Q: How does a binder cover exposed hydrocarbon on a set of helices while accommodating the charged side chains around it? That is the problem posed by this target, a carrier domain-containing protein from a Gemmatimonadota bacterium.

The target sequence is: MSDIFEKLIPIFRNVFDDDELIINETTNAEDIDEWDSLAHIRLVISIEKVFELRFTTDEISNLANVGDMAKLIMKKQTSG

The starting nanobody is: QVQLVESGGGSVQAGGSLRLSCAASGVSLSNFLLGWFRQAPGKQREFVAAITDDGDRTYYADSVKGRFTITRDNAKNTMYLQMDSLKPEDTAVYYCNAWALDYYLRGPDYWGQGTQVTVSS

Folding the sequences together gives this model.
């Protein structure tokens, strides 16, 4: 879990162009005003590239916060 | 010097079609996430469509799904947006975007100057 989170931090900072951005497991689109549809697509694709995995449309739609993202990444890494 | 140039905009009647092009110079688009965005007068810029660097996945805003098609031609260093079944609500300035996918470094984020699309009823 912490290894996943450590990789998510630079992804978020790159997408939102904010080197001081702080995220935690409860962080969601209400916490980051710039988390619009452009940002969401950039996050998803960056995560797919970094973690070498693919999300389905349903999985993308059901992500409520960063913690849910991390759990989904872990699930996909262990399901192989 | 990197430059993205949109073309193909214009005026059409509702139900008509247009094809937008975004040609790049000074950089190869082959490693970029490419996208189209639009901004109507008095509104915020909104996402329209995106296509991955390998072309394997496309994404569309719900408002355009089934009517618009994004494609890329790496040999011509150009991206396209085919717009069918146009509605007056599609009236906007359309911008192309190229964003470099780089986990460790802030990759370039290039934008075109925009092309006007006007759809009359």
């Amino acid at each position: 879990m912490s290894d996943i989170f450590e990789k998510l931090i630079p992804i978020f900072r790159n997408v939102f162009d904010d080197d001081e951005l702080i995220i935690n497991e409860t962080t969601n689109a209400e916490d980051i005003d710039e988390w619009d549809s452009l940002a969401h697509i950039r996050l998803v694709i960056s995560i797919e590239k970094v973690f070498e995995l693919r999300f389905t449309t349903d999985e993308i739609s059901n992500l409520a916060n960063v913690g849910d993202m991390a759990k989904l990444i872990m699930k996909k890494q262990t399901s192989g | 010097q990197v430059q993205l140039v949109e073309s193909g905009g214009g005026s059409v009647q509702a139900g008509g079609s247009l094809r937008l092009s975004c040609a790049a110079s000074g950089v190869s688009l082959s490693n970029f996430l490419l996208g189209w965005f639009r901004q109507a007068p008095g509104k915020q810029r909104e996402f329209v469509a995106a296509i991955t660097d390998d072309g394997d996945r496309t994404y569309y805003a719900d408002s355009v799904k089934g009517r618009f098609t994004i494609t890329r031609d790496n040999a011509k260093n150009t991206m396209y947006l085919q717009m069918d079944s146009l509605k007056p609500e599609d009236t906007a300035v359309y911008y192309c975007n190229a964003w470099a996918l780089d986990y460790y470094l802030r990759g370039p984020d290039y934008w075109g100057q925009g092309t006007q699309v006007t759809v009359s009823s």

A: It begins with binder Leu33, Phe37, Phe47 and Tyr59 lying over target Leu38, Ile41 and Ile45, and with salt bridges from CDR2 and CDR3. All structures and binding effects here are computed predictions, not experimental observations. Numbering is sequential along each chain and follows no antibody scheme.

Q: With that design as the template, what does G107A do?

A: Binder Gly107, in CDR3, grazes target Asn14. Predicted binding is about unchanged. Alanine also only brushes Asn14, so its methyl seems to add little.

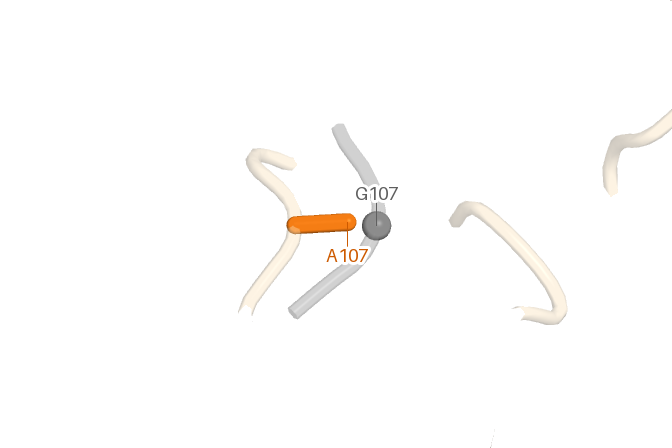
G107A, with no target residue near enough to draw; close-ups show old side chains in gray, new ones in orange and target residues in blue. Dashes in these pictures mark polar contacts in a single prediction; some don't hold up in repeat predictions, and the text doesn't count them.

Q: What about Y103E?

A: Tyr103 in CDR3 rests against target Val50. The variant is level by the score. Glutamate hardly reaches Val50, and the pose shifts, with gains and losses elsewhere that may cancel.

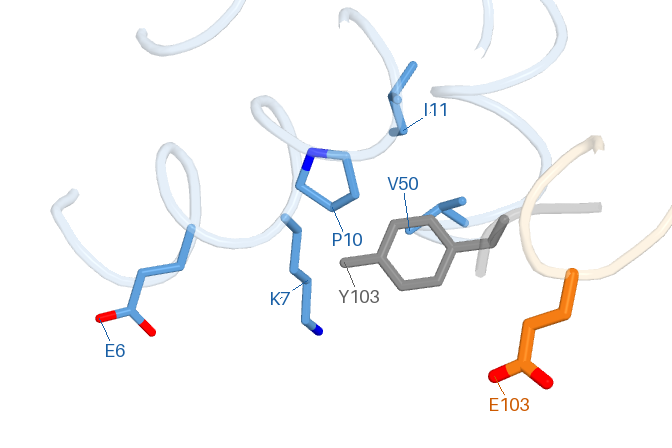
Y103E, with target Pro10, Ile11 and Val50.

Q: And D54E, in CDR2?

A: Binder Asp54 forms a salt bridge with target Arg54. The modelled interface fares about the same. The longer acid loses the bridge, suggesting that this pairing contributes little.

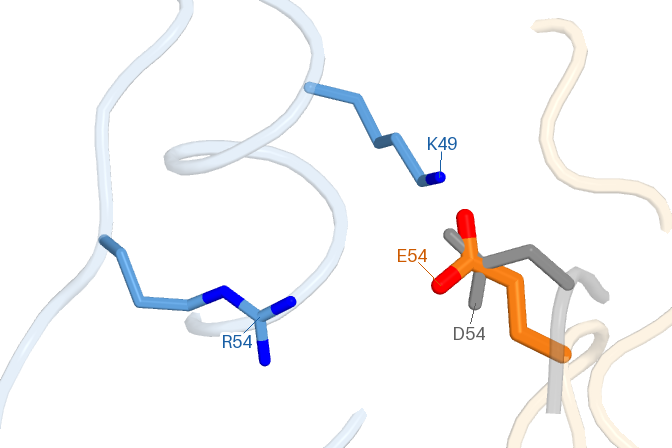
D54E, with target Lys49 and Arg54.

Q: What happens with D56A/R106V?

A: Binder Asp56 pairs with target Arg54, while binder Arg106 bridges to target Asp17 and Asp19 and hydrogen-bonds to the Arg13 backbone. Predicted binding holds steady. Those links vanish, and valine leans on target Asn14. Exposed ion pairs may barely repay the cost of shedding water.

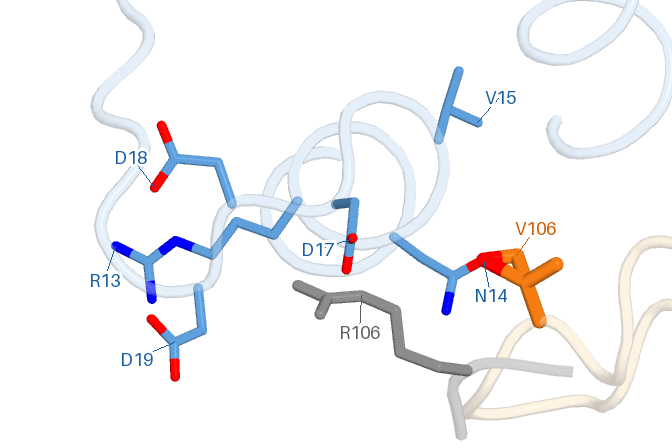
R106V, with target Arg13, Asn14, Asp17 and Asp19.

Q: And L101F/D109T, both in CDR3?

A: Leu101 touches target Ile45, and Asp109 pairs with target Arg42. The round is roughly a tie. Phenylalanine spreads over target Ile11, Asn14, Ser46 and Val50, while threonine gives up the salt bridge. These changes might offset each other, but neither is isolated.

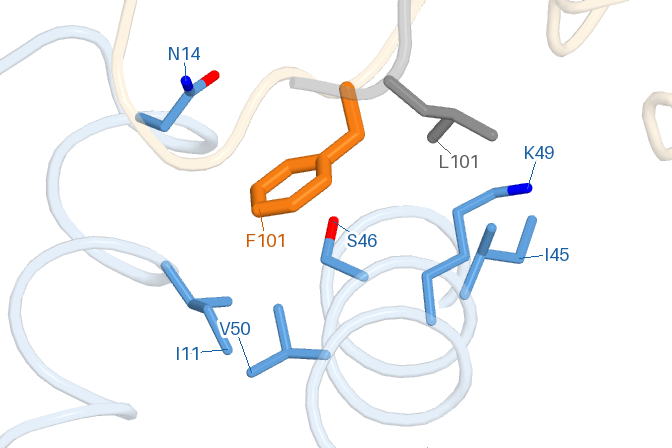
L101F, with target Ile11, Asn14, Ile45, Ser46 and Val50.

Q: How does Y103Q fare?

A: This replaces the binder ring lying on target Val50. The score hardly moves. Glutamine finds no lasting contact, so, as with glutamate, the ring appears dispensable.

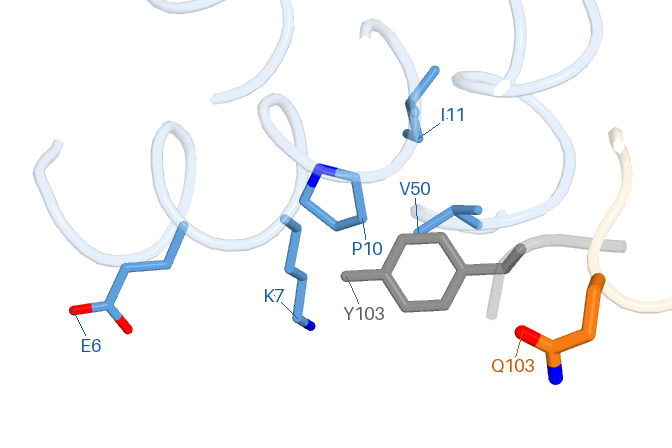
Y103Q, with target Pro10, Ile11 and Val50.

Q: What about R106K?

A: Binder Arg106 reaches target Asp17, Asp19 and the Arg13 backbone. Predicted binding is similar. Lysine keeps only the packing and salt bridge with Asp17, so the other links seem optional.

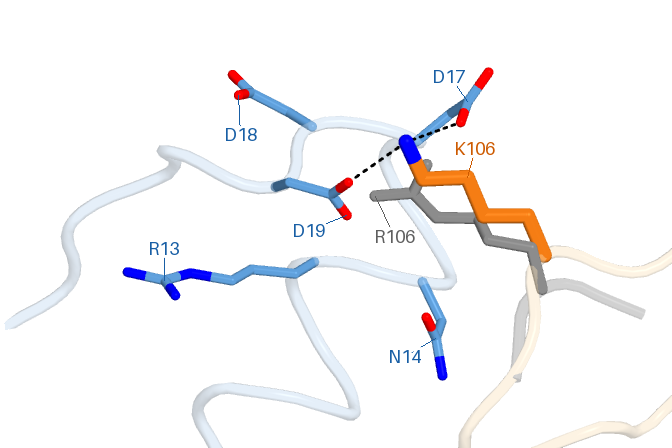
R106K, with target Arg13, Asp17 and Asp19.

Q: And R106H?

A: The same arginine contacts are at stake. The modelled interface neither improves nor deteriorates appreciably. Histidine merely skims target Asn14, suggesting again that this position needs no salt bridge. The starting design remains the template.

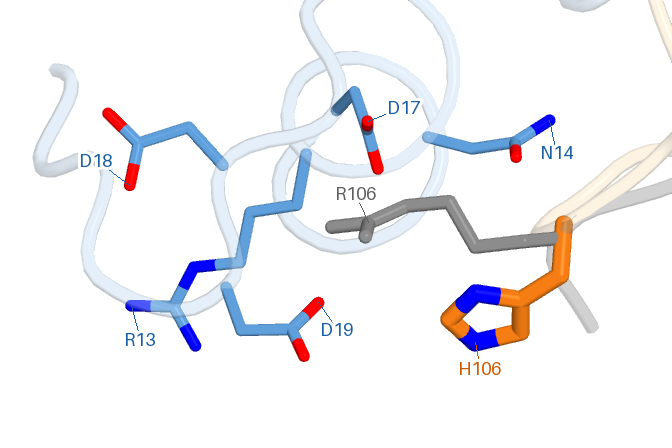
R106H, with target Asn14, Asp17 and Asp19.

Q: What does P108L do?

A: Pro108 in CDR3 has no stable contact with the target. The variant is superior by the score and becomes the template. Leucine makes none either, so direct contact cannot explain this. Elsewhere, binder Tyr59 gains packing and a hydrogen bond with target Glu48, and the binder Phe47 backbone bonds to target Ser37, while some other contacts lapse. Removing proline's constraint may let the loop settle differently.

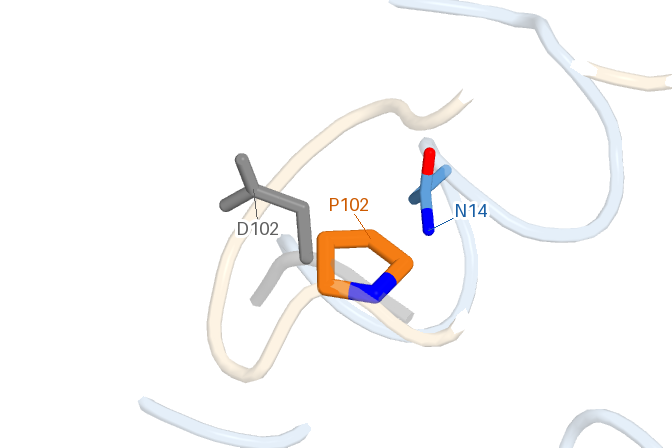
D102P, with target Asn14.



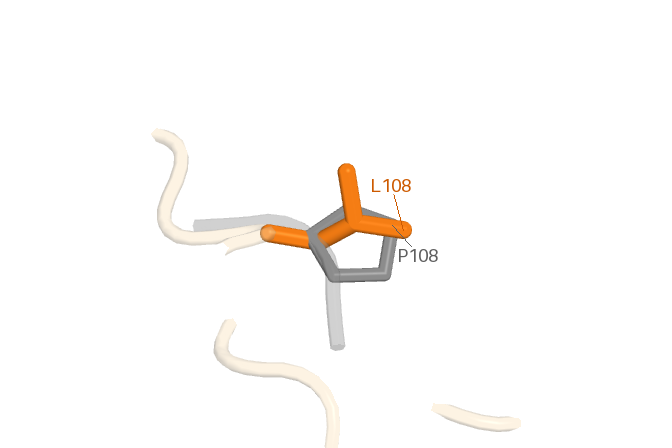
P108L, with no target residue near enough to draw.

Q: Between R106H and P108L comes a round with D102P, on the starting design. What happens there?

A: The backbone of binder Asp102 hydrogen-bonds to target Asn14. Predicted binding is about the same, and the edit is dropped. Proline only brushes Asn14, so that bond appears expendable.

Q: On the Leu108 template, what does W99F do?

A: Trp99 in CDR3 lies against target Asn14, Val15 and Arg42. Predicted binding is weaker, so tryptophan stays. Phenylalanine retains only Arg42, the pose shifts, and binder Tyr59 lets go of target Glu48. The broader ring may steady this particular template.

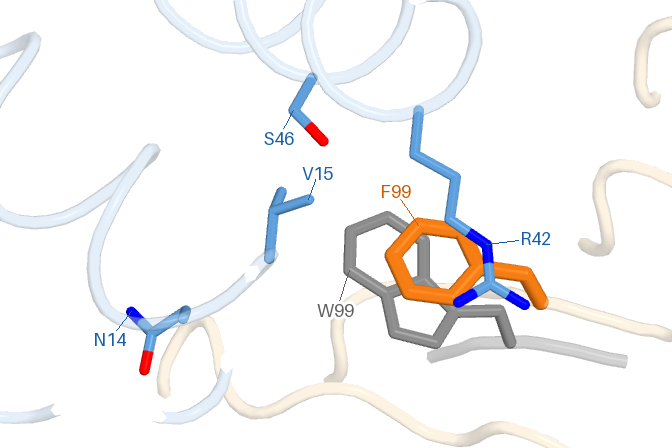
W99F, with target Asn14, Val15 and Arg42.

Q: What about Y59L/R106K?

A: Tyr59 in CDR2 covers target Ile41 and Ile45 and hydrogen-bonds to Glu48; binder Arg106 now touches target Asn14 and pairs with Asp19. The variant matches the template by the score. Leucine keeps both isoleucine contacts without the hydrogen bond, and lysine forms no bridge. Nonpolar packing may suffice at position 59.

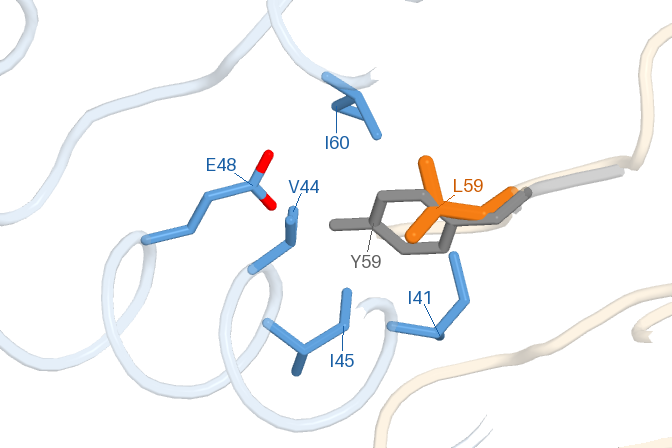
Y59L, with target Ile41, Ile45 and Glu48.

Q: And Y59H/L101Q?

A: Binder Tyr59 has those same partners, and Leu101 now rests on target Lys49. Predicted binding changes little, and the template stands. Histidine preserves the isoleucine packing and the Glu48 bond, while glutamine bonds to target Ser46, plausibly making up for what is removed.

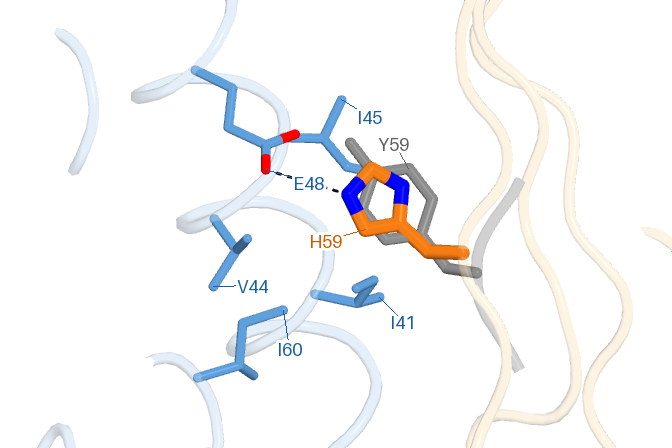
Y59H, with target Ile41, Ile45 and Glu48.

Q: What happens with G107R?

A: Binder Gly107 still only grazes target Asn14. The modelled interface improves, and the edit joins the template. Arginine lies along target Asn14 and Asp17, despite the like charge of target Arg42 nearby. The pose shifts, bringing binder Leu33 onto target Ile41 and the binder Asn31 backbone into a hydrogen bond with target Lys49. Reach may be what alanine lacked, though that round used a different template.

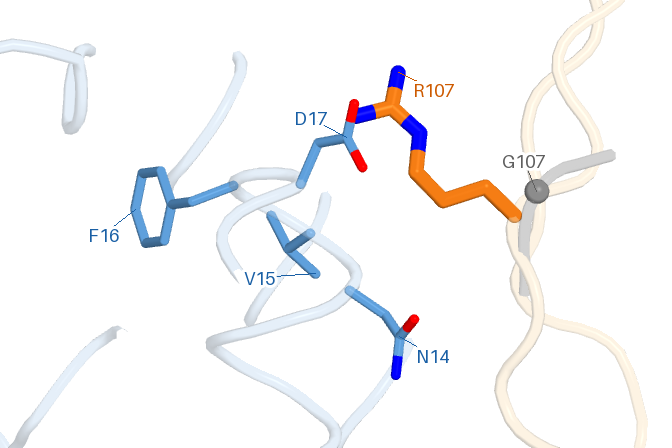
G107R, with the old binder laid onto the new pose beside target Asn14, Val15, Phe16 and Asp17.

Q: What does W99F do in this setting?

A: Binder Trp99 now contacts target Val15, Arg42 and Ile45. Predicted binding is essentially unchanged, and tryptophan is kept. Phenylalanine holds Val15 and Arg42, while binder Arg107 gains hydrogen bonds to the target backbone at Asn14 and Val15. That support may make the smaller ring tolerable here.

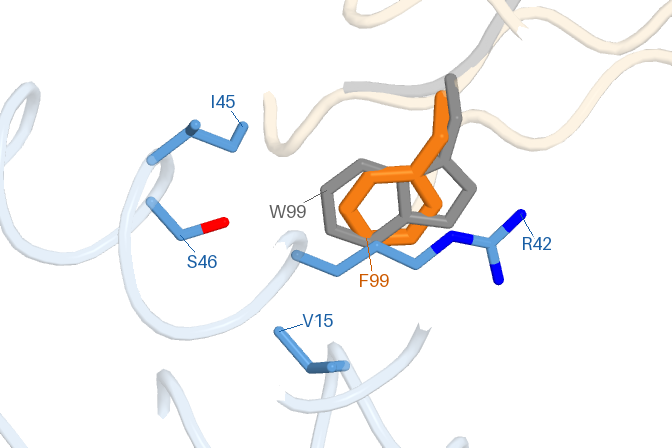
W99F, with target Val15, Arg42 and Ile45.

Q: How about L33A/L101G?

A: Leu33 in CDR1 covers target Ile41 and Ile45, and Leu101 in CDR3 meets target Ile11, Asn14 and Ser46. The variant is far inferior by the score and is discarded. Neither small residue keeps a steady contact, and the pose moves. Lost packing is the likely cause, but the blame cannot be divided between the edits.

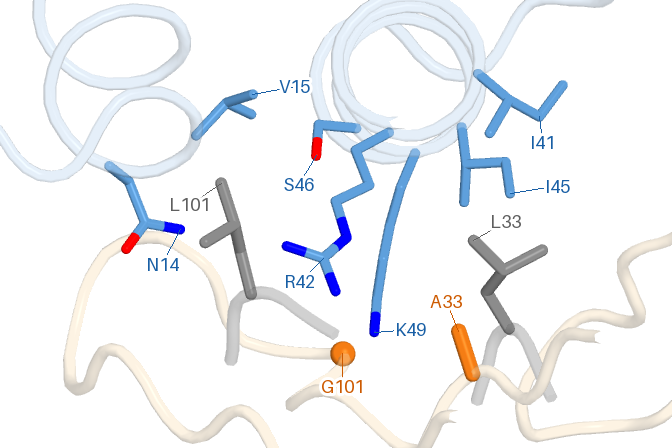
L33A/L101G, with target Asn14, Ile41, Ile45 and Ser46.

Q: And L105E?

A: Leu105 in CDR3 sits on target Pro10 and Ile11, its backbone hydrogen-bonded to Asn14. The modelled interface deteriorates sharply, so leucine stays. Glutamate scarcely meets Pro10 and Asn14, and binder Leu101 loses target Ile11. A carboxylate probably resists leaving water for this nonpolar patch.

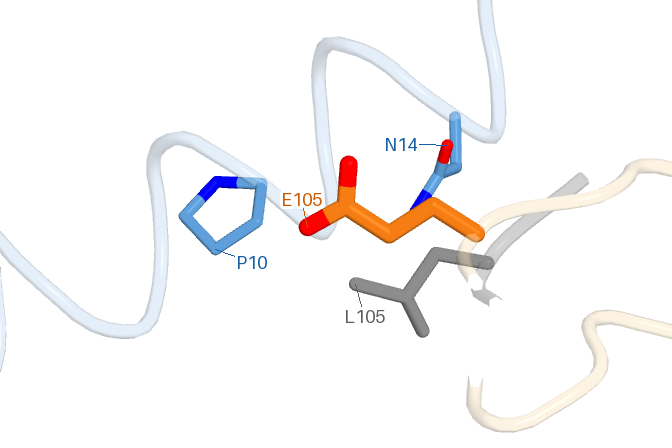
L105E, with the old binder laid onto the new pose beside target Pro10 and Asn14.

Q: What does D53Y/Y59L do in CDR2?

A: Asp53 forms a salt bridge with target Lys49, and Tyr59 now touches only target Ile41. Predicted binding is stronger, and both edits are kept. Binder Tyr53 lies against target Ile45 and Lys49 and hydrogen-bonds to Glu48. Binder Leu59 meets target Ser37 and Leu38, and binder Thr52 gains target Ile41 and Ile45. Fuller coverage of the helix probably helps, though neither edit is tested alone.

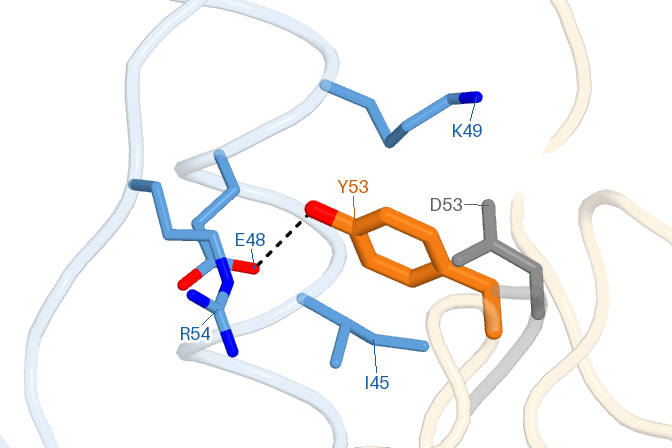
D53Y, with target Ile45, Glu48, Lys49 and Arg54.

Q: Which design is best overall?

A: The one carrying D53Y/Y59L/G107R/P108L. It is far superior to the start by the score, and its interface is confidently predicted.

Its sequence is: QVQLVESGGGSVQAGGSLRLSCAASGVSLSNFLLGWFRQAPGKQREFVAAITYDGDRTLYADSVKGRFTITRDNAKNTMYLQMDSLKPEDTAVYYCNAWALDYYLRRLDYWGQGTQVTVSS

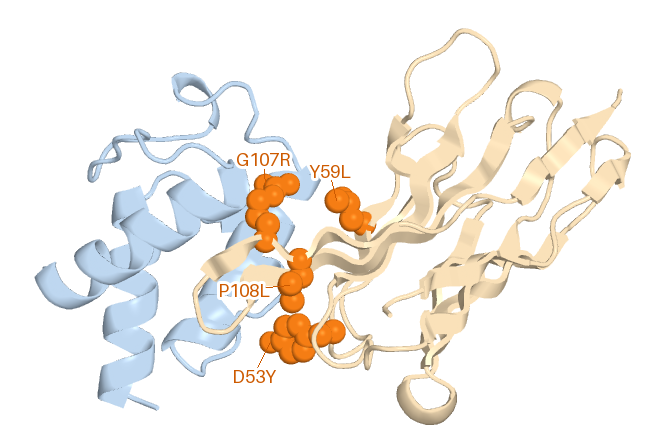
The final complex, with the target in pale blue, the binder in pale orange and side chains that differ from the start as orange spheres.

Q: So what does this target want from a binder?

A: The predictions favor nonpolar cover for target Leu38, Ile41 and Ile45, supplied by binder Leu33, Phe37, Phe47, Thr52 and Leu59, alongside a tyrosine at 53 that both packs and hydrogen-bonds. In CDR3 they favor an aromatic at 99, most dependably tryptophan, and leucine at 105 over target Pro10 and Ile11. They also prefer arginine at 107, reaching target Asn14 and Asp17, and leucine over proline at 108.

The side chains at binder 102 and 103 and the salt bridges from 54, 56 and 106 appear replaceable in the templates where they are edited. The predictions argue most strongly against shrinking positions 33 and 101 together and against placing an acid at 105.